# Editing a minibinder against an acetyltransferase

The target is an acetyltransferase.

Target sequence: MSTWTLRPATPADVEPIAELRAVVLRADLERLGRYDEVRVRRRLRESFSVEHTRVITVDGGAFAGCVTVRPAEDGRLLEHFYLDPARQGQGLGSAVLRSLLAEADSARVVVRLNVLQGSPARRLYERYGFTLESEDPTDVYLMRSPG

Starting binder: SLENITEKPMKGLAPAIVFWLSFAERVREHENPELAQLFKKMRKELKEIKNKGDIEKFKKFIREKYPEFKELKQKYVPP

This is the structural model for those sequences.
Amino acid sequence: MSTWTLRPATPADVEPIAELRAVVLRADLERLGRYDEVRVRRRLRESFSVEHTRVITVDGGAFAGCVTVRPAEDGRLLEHFYLDPARQGQGLGSAVLRSLLAEADSARVVVRLNVLQGSPARRLYERYGFTLESEDPTDVYLMRSPG
Amino acid sequence: SLENITEKPMKGLAPAIVFWLSFAERVREHENPELAQLFKKMRKELKEIKNKGDIEKFKKFIREKYPEFKELKQKYVPP
């Protein structure tokens, strides 16, 4: 795998990321009966924090995904962690996650996130020390204490 | 159990609930400002309970307010 980096997001990244969200979440949202082409993109635009979002790049600058880590009361929220489908299955997600969690450990902060019920991403997060904090019919809420 | 909450379990539970109330407040502020304001009031109340270490008020919050938060979040805010 080529070297990957994280660059700060810019406002121009909002639409590519909204499209990526629609692609990445479609199967899970359809399974839950909740996929809506307009809403899935609108929710990204409304929640998007340019300040706290980084773009994942490979091969000297090619867009591969994104991740948002924002400060929150008593910890950090990991959200909008999406990879281009063409870049999945190559260890990129694990590598980016390890780097983010090393930062959280150095800062001695708790990291929280949520995934859709049935999301295959849950197993990845649990492998890296996230545990169940709560859930409802739509979402699973996970928490990781700093190591 | 909730009936046996002491200062030690409260120190773990209260920060977690404050965190998720803050999350719910933010994600609802555009679509349902009234609901976001309700979550904000719950968060501020719980934060004060936590800071004062008021175990009896914490038990009451968990019994009465926390289930309401979970129900409202589920009912009115799809992903």

Every structure and binding outcome here is predicted by computation, and none has been measured.

## Trial 1: R26G

Binder R26, on helix 1, forms a salt bridge with target E79 and lies against target R70 despite their shared charge. With glycine there, computed binding goes down sharply. No reliable pose emerges, but losing both the bridge and the packing is a likely cause, and glycine may also loosen the helix.

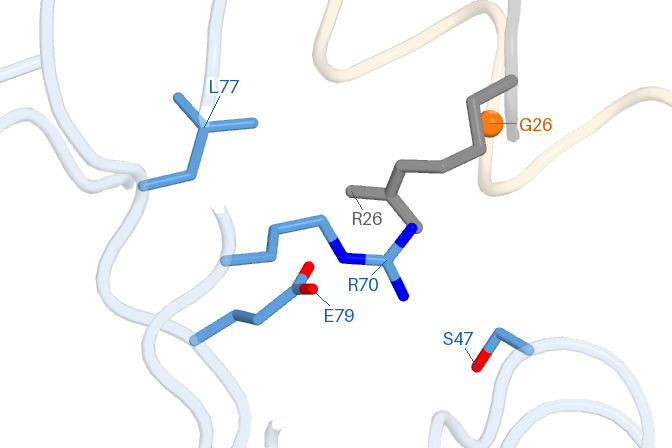
R26G beside target R70, L77 and E79, with the old side chain gray, the new one orange and target residues blue. The close-ups each come from a single predicted structure, whose polar contacts are dashed; the text counts only contacts that most of the models share.

## Trial 2: A16Y/P79S

Binder A16 rests on target E133, while the terminal P79 nestles against target L29, R34, L116 and T138. The pair is far inferior by the score. The binder's placement becomes uncertain, so crowding by tyrosine and loss of the proline's packing both remain possible explanations.

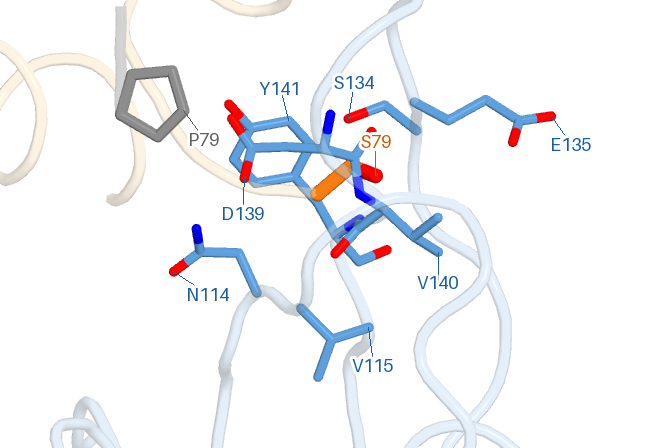
P79S laid onto the earlier pose, with target N114, D139 and Y141.

## Trial 3: W20L/K73R

Binder W20 covers target L77, R112, L113 and Y141 and hydrogen-bonds to E133. Binder K73, on helix 3, pairs with target D136 and both touches and hydrogen-bonds to Y141. Computed binding drops steeply, leaving no dependable model of the complex. Leucine cannot make a side-chain hydrogen bond, and arginine may fit the lysine's site poorly; either could be responsible.

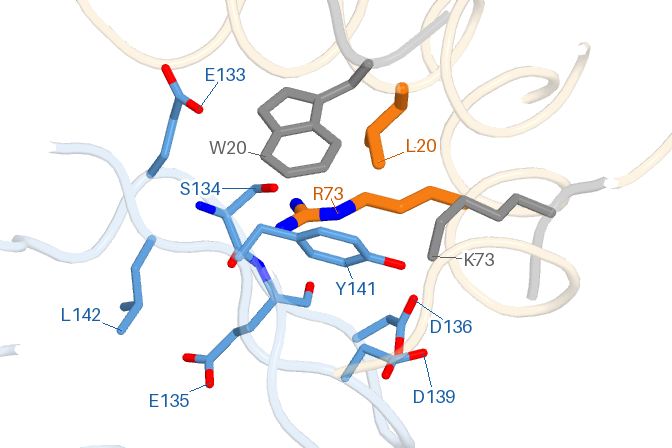
W20L/K73R laid onto the earlier pose, near target E133, D136 and Y141.

## Trial 4: K73T

This time only the binder lysine that reaches target D136 and Y141 changes. The variant is inferior by the score. Its pose is unresolved, though a short, neutral threonine presumably cannot replace a long cation beside that aspartate.

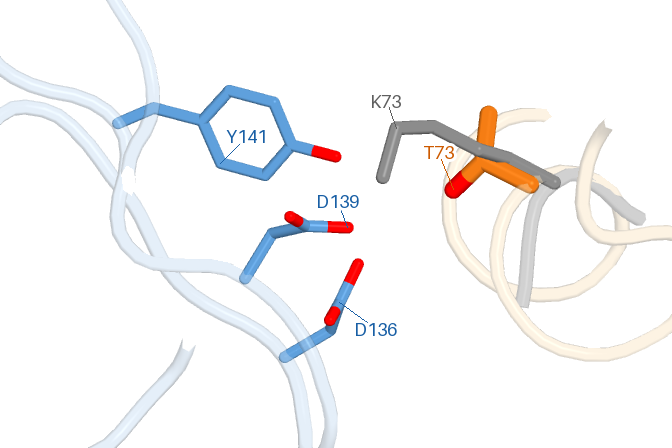
K73T laid onto the earlier pose, with target D136, D139 and Y141.

## Trial 5: F23I/Q74E

Binder F23 leans on target L77, and binder Q74 on target P137. Computed binding goes down, and the binder cannot be placed with confidence. The glutamate may be repelled by target D136 and D139, but its effect cannot be separated from the isoleucine's.

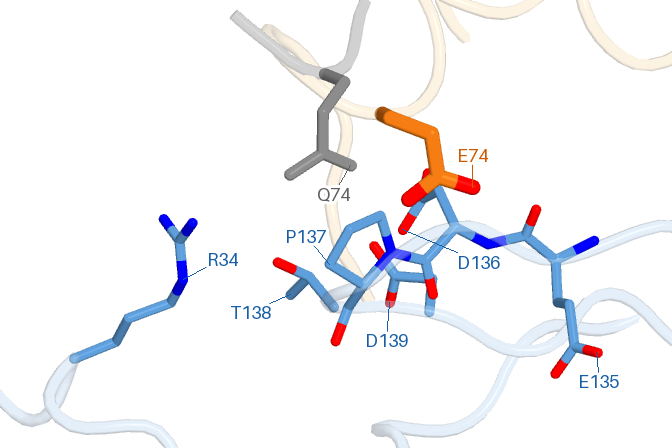
Q74E laid onto the earlier pose, near target D136, P137 and D139.

## Trial 6: P15S

Binder P15 sits in helix 1 against target D74. Serine proves far superior by the score, and this variant becomes the running best. S15 hydrogen-bonds to D74, and binder Q74 gains a hydrogen bond to target T138, although binder E31 loses its salt bridge to target R43. Serine probably helps by offering the carboxylate a donor, and removing proline may also relax the helix.

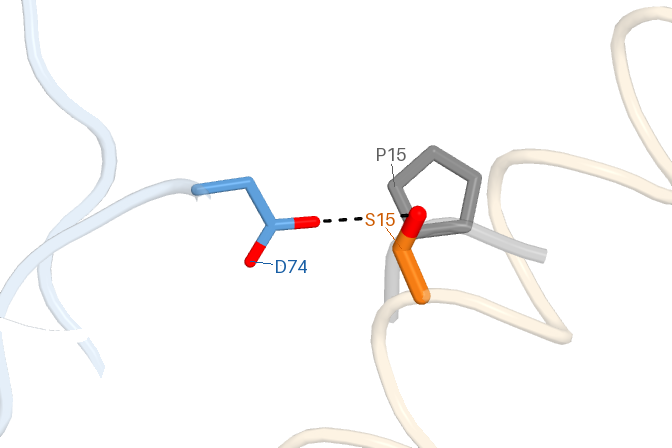
P15S beside target D74.

## Trial 7: K70E

Binder K70, on helix 3, only grazes target E135. Reversing its charge sends computed binding far down. E70 finds no lasting partner, binder K73 loses its hydrogen bond to target Y141, and binder A16 leaves target E133. Repulsion from the target's acidic E135 and D136 is plausible, since charges act without direct contact.

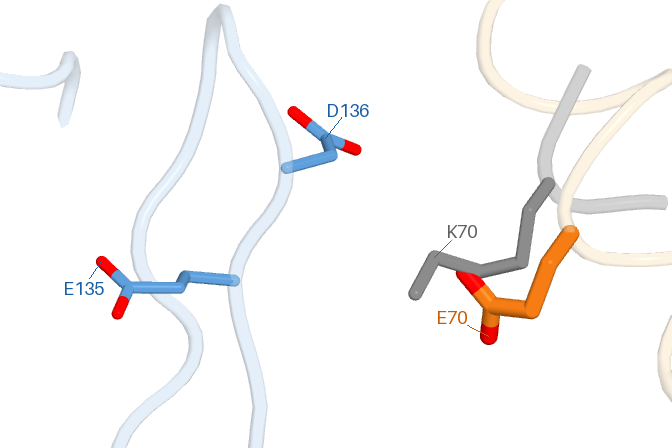
K70E with target E135 and D136.

## Trial 8: R26L/K50R

Binder R26 engages target E79 and R70, while binder K50, on helix 2, just brushes target D74. By the score, the result is much inferior to the running best. L26 still touches R70 but cannot bridge to E79. R50 pairs with D74, which loses its hydrogen bond to binder S15. Packing alone may be insufficient at position 26, though the rearrangement around D74 could also cost something.

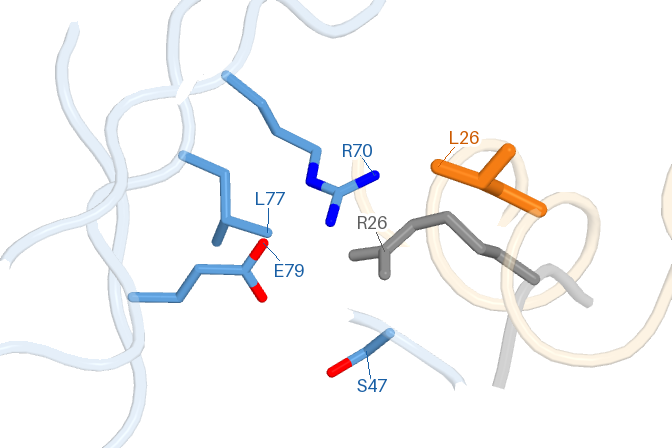
R26L among target R70, L77 and E79.

## Trial 9: R26G

Glycine again replaces the arginine that meets target E79 and R70, now in a binder carrying S15. Computed binding goes down heavily, with no trustworthy pose. The serine apparently cannot compensate for losing this arginine.

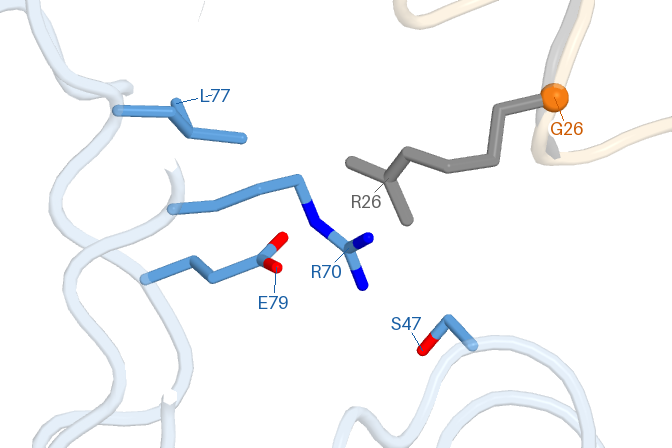
R26G laid onto the earlier pose, with target R70, L77 and E79.

## Trial 10: W20Q/F23V

Binder W20 spans target L77, R112, L113, N114 and Y141 and hydrogen-bonds to E133; binder F23 touches target L77. Computed binding goes up, and both edits are carried forward. Q20 hydrogen-bonds to target S134 and lies on Y141, V23 meets target N114 and Y141, and binder F19 shifts from target A72 and R76 toward L113 and Y141. Together, the smaller side chains may let helix 1 settle better on the target's strands.

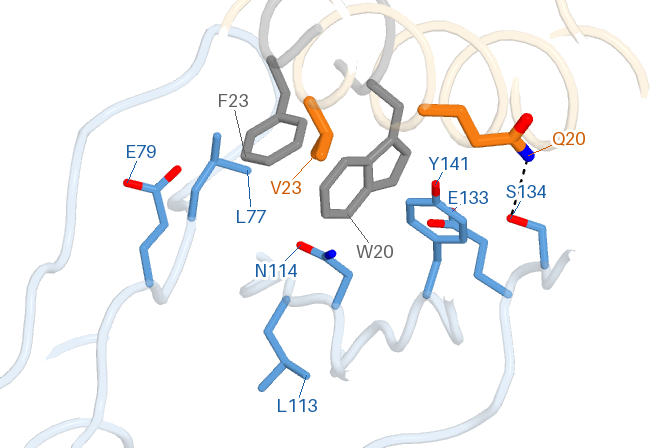
W20Q/F23V with target L77, N114, S134 and Y141.

## Trial 11: K47E

Binder K47, on helix 2, makes a salt bridge with target E73. The charge reversal leaves computed binding about level and is not kept. E47 now sits near a like charge, so the original bridge probably contributes little, perhaps because water screens it.

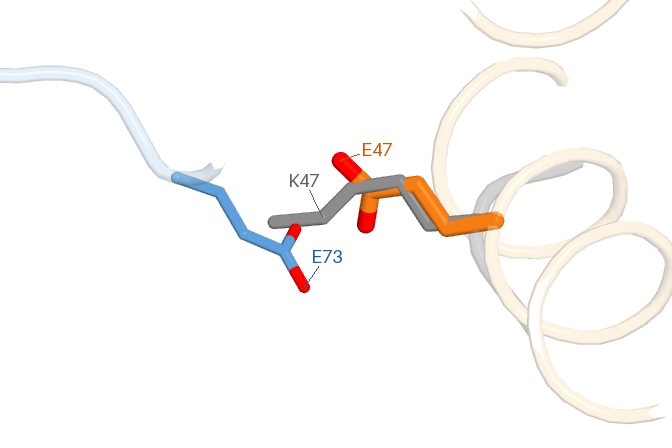
K47E beside target E73.

## Trial 12: S15E/Q74Y

In the running best, binder S15 lightly touches target D74 and R112, and binder Q74 skims target P137. This variant is greatly inferior by the score and has no convincing bound arrangement. Glutamate near D74 could be repelled, or tyrosine could crowd the target's P137 loop.

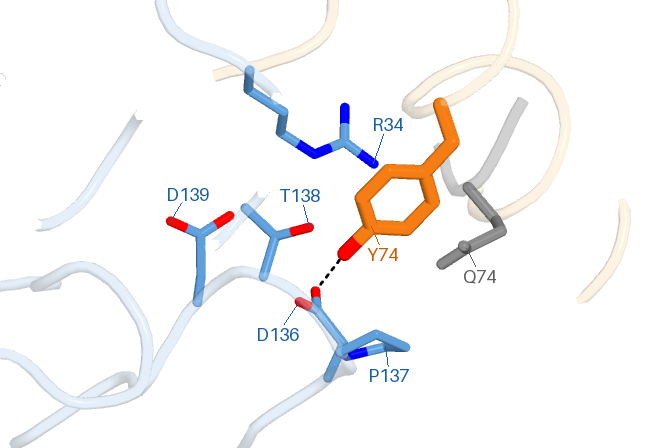
Q74Y near target D136, P137 and T138.

## Trial 13: P9E

Binder P9, in helix 1, has no persistent contact with the target. Glutamate is superior by the score and joins the running best. E9 has no steady partner either, while binder V23 leaves target N114 and binder P79 loses a backbone hydrogen bond to target R43. The contacts do not explain the gain; a more stable helix without proline is one possibility.

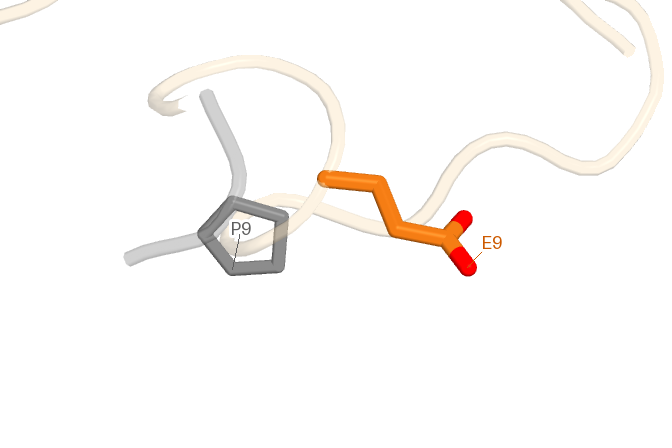
P9E, with no target residue near enough to draw.

## Trial 14: Q20V/E31H

Binder Q20 hydrogen-bonds to target S134 and rests on Y141, while binder E31 lies against the like-charged target E46. Computed binding falls a long way, and the pose is uncertain. Valine, like leucine earlier, removes side-chain hydrogen bonding at position 20. That may matter, but each came with another edit.

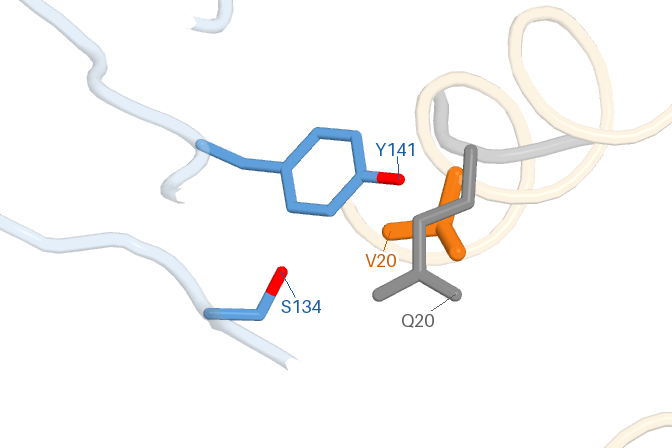
Q20V with target S134 and Y141.

## Trial 15: V27R/R28M

Binder V27 touches target R43, and binder R28 forms a salt bridge with target E46. The pair raises computed binding and becomes part of the running best. R27 runs along the like-charged R43, makes a backbone hydrogen bond with it and bridges to target D139; M28 scarcely reaches R43. Binder V23 also regains target N114 and Y141. The new salt bridge may outweigh the lost one, though the edits are not tested separately here.

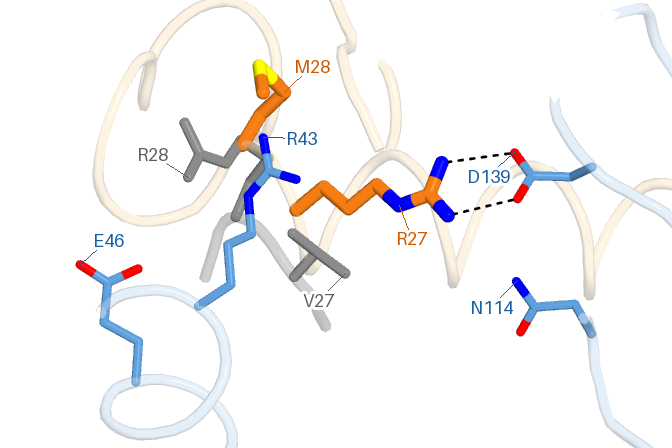
V27R/R28M with target R43, E46 and D139.

## Trial 16: A16Q/R27M

Binder A16 contacts target E133, and binder R27 holds target R43 and D139. The score ranks this variant as inferior. Q16 keeps the E133 contact, whereas M27 loses the D139 bridge and most of its hold on R43. That points to the arginine's value, without clearing the glutamine of blame.

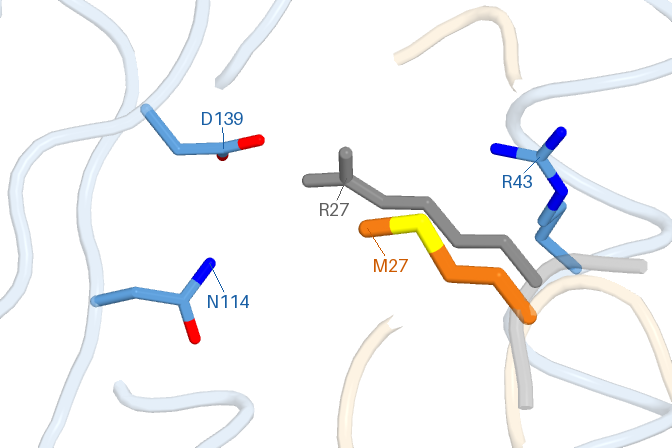
R27M near target R43, N114 and D139.

## Trial 17: P78F

In the binder's tail, P78 lies on target R39 and makes a backbone hydrogen bond with target R43. Computed binding is essentially unchanged, so proline stays. F78 preserves those contacts and also reaches target R34, but the extra packing seems to add little.

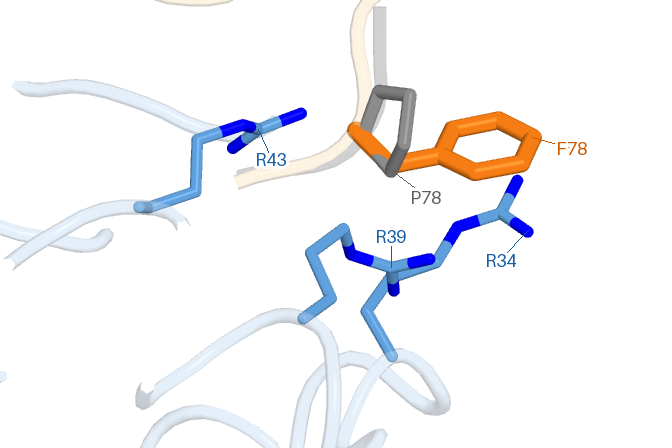
P78F with target R34, R39 and R43.

## Trial 18: E31Q

Binder E31 now forms salt bridges with target R42 and R43. Glutamine is about equal by the score and is not adopted. Q31 rests against R42 and hydrogen-bonds to target E46. On this patch of mixed charge, the amide's contacts may offset the lost ion pairs.

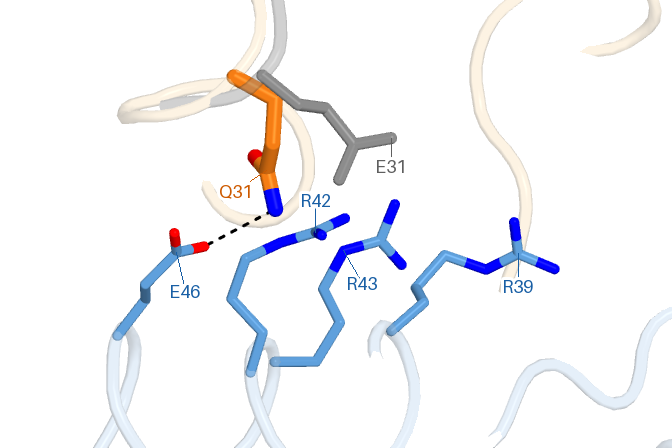
E31Q among target R42, R43 and E46.

## Trial 19: P78V

Valine replaces the binder proline that contacts target R39 and R43. Computed binding holds roughly steady, and the running best stands. Like phenylalanine, V78 touches target R34 and R39 and keeps the backbone hydrogen bond to R43, suggesting that side-chain size matters little here.

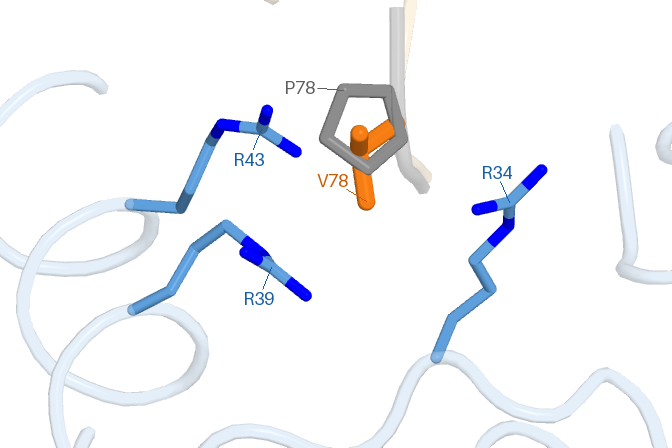
P78V with target R34, R39 and R43.

## The best design

The overall best comes from trial 15 and carries P9E/P15S/W20Q/F23V/V27R/R28M. It is far superior to the start by the score, and its interface is predicted with confidence.

Final binder: SLENITEKEMKGLASAIVFQLSVAERRMEHENPELAQLFKKMRKELKEIKNKGDIEKFKKFIREKYPEFKELKQKYVPP

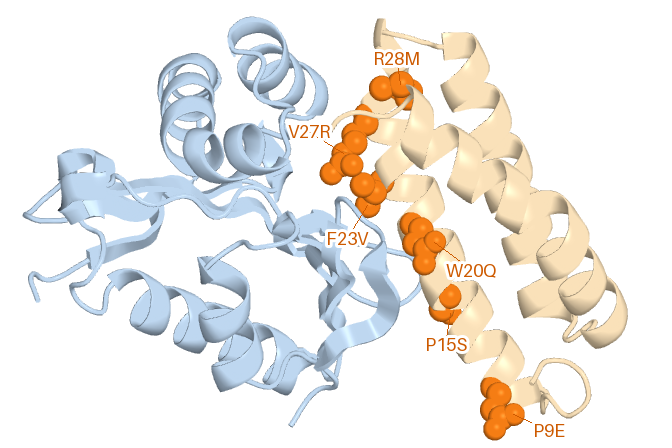
The final complex, with the target pale blue, the binder pale orange and side chains that differ from the start as orange spheres.

## What this target wants from a binder

The predictions favor long, positive side chains reaching the target's carboxylates: binder R26 to target E79, binder K73 to target D136 and D139, and probably binder R27 to D139. Single edits support R26 and K73, whereas R27 changes only alongside other residues.

Along binder helix 1, they favor serine at 15 beside target D74, and glutamate over proline at 9. A polar Q20 with a compact V23 suits the target surface around S134, N114 and Y141. Binder F19 supplies aromatic packing on target L77, R112, L113 and Y141, and binder P79 tucks against target L29 and L116, although F19 is never varied and P79 never alone. The binder tolerates glutamate at 47, glutamine at 31, and phenylalanine or valine at 78.

The predictions argue against glycine at binder position 26, threonine at 73 and glutamate at 70, near the target's acidic stretch. Less certainly, because the evidence comes from paired edits, they also disfavor acids at binder positions 15 and 74 and aliphatic side chains at 20 and 26.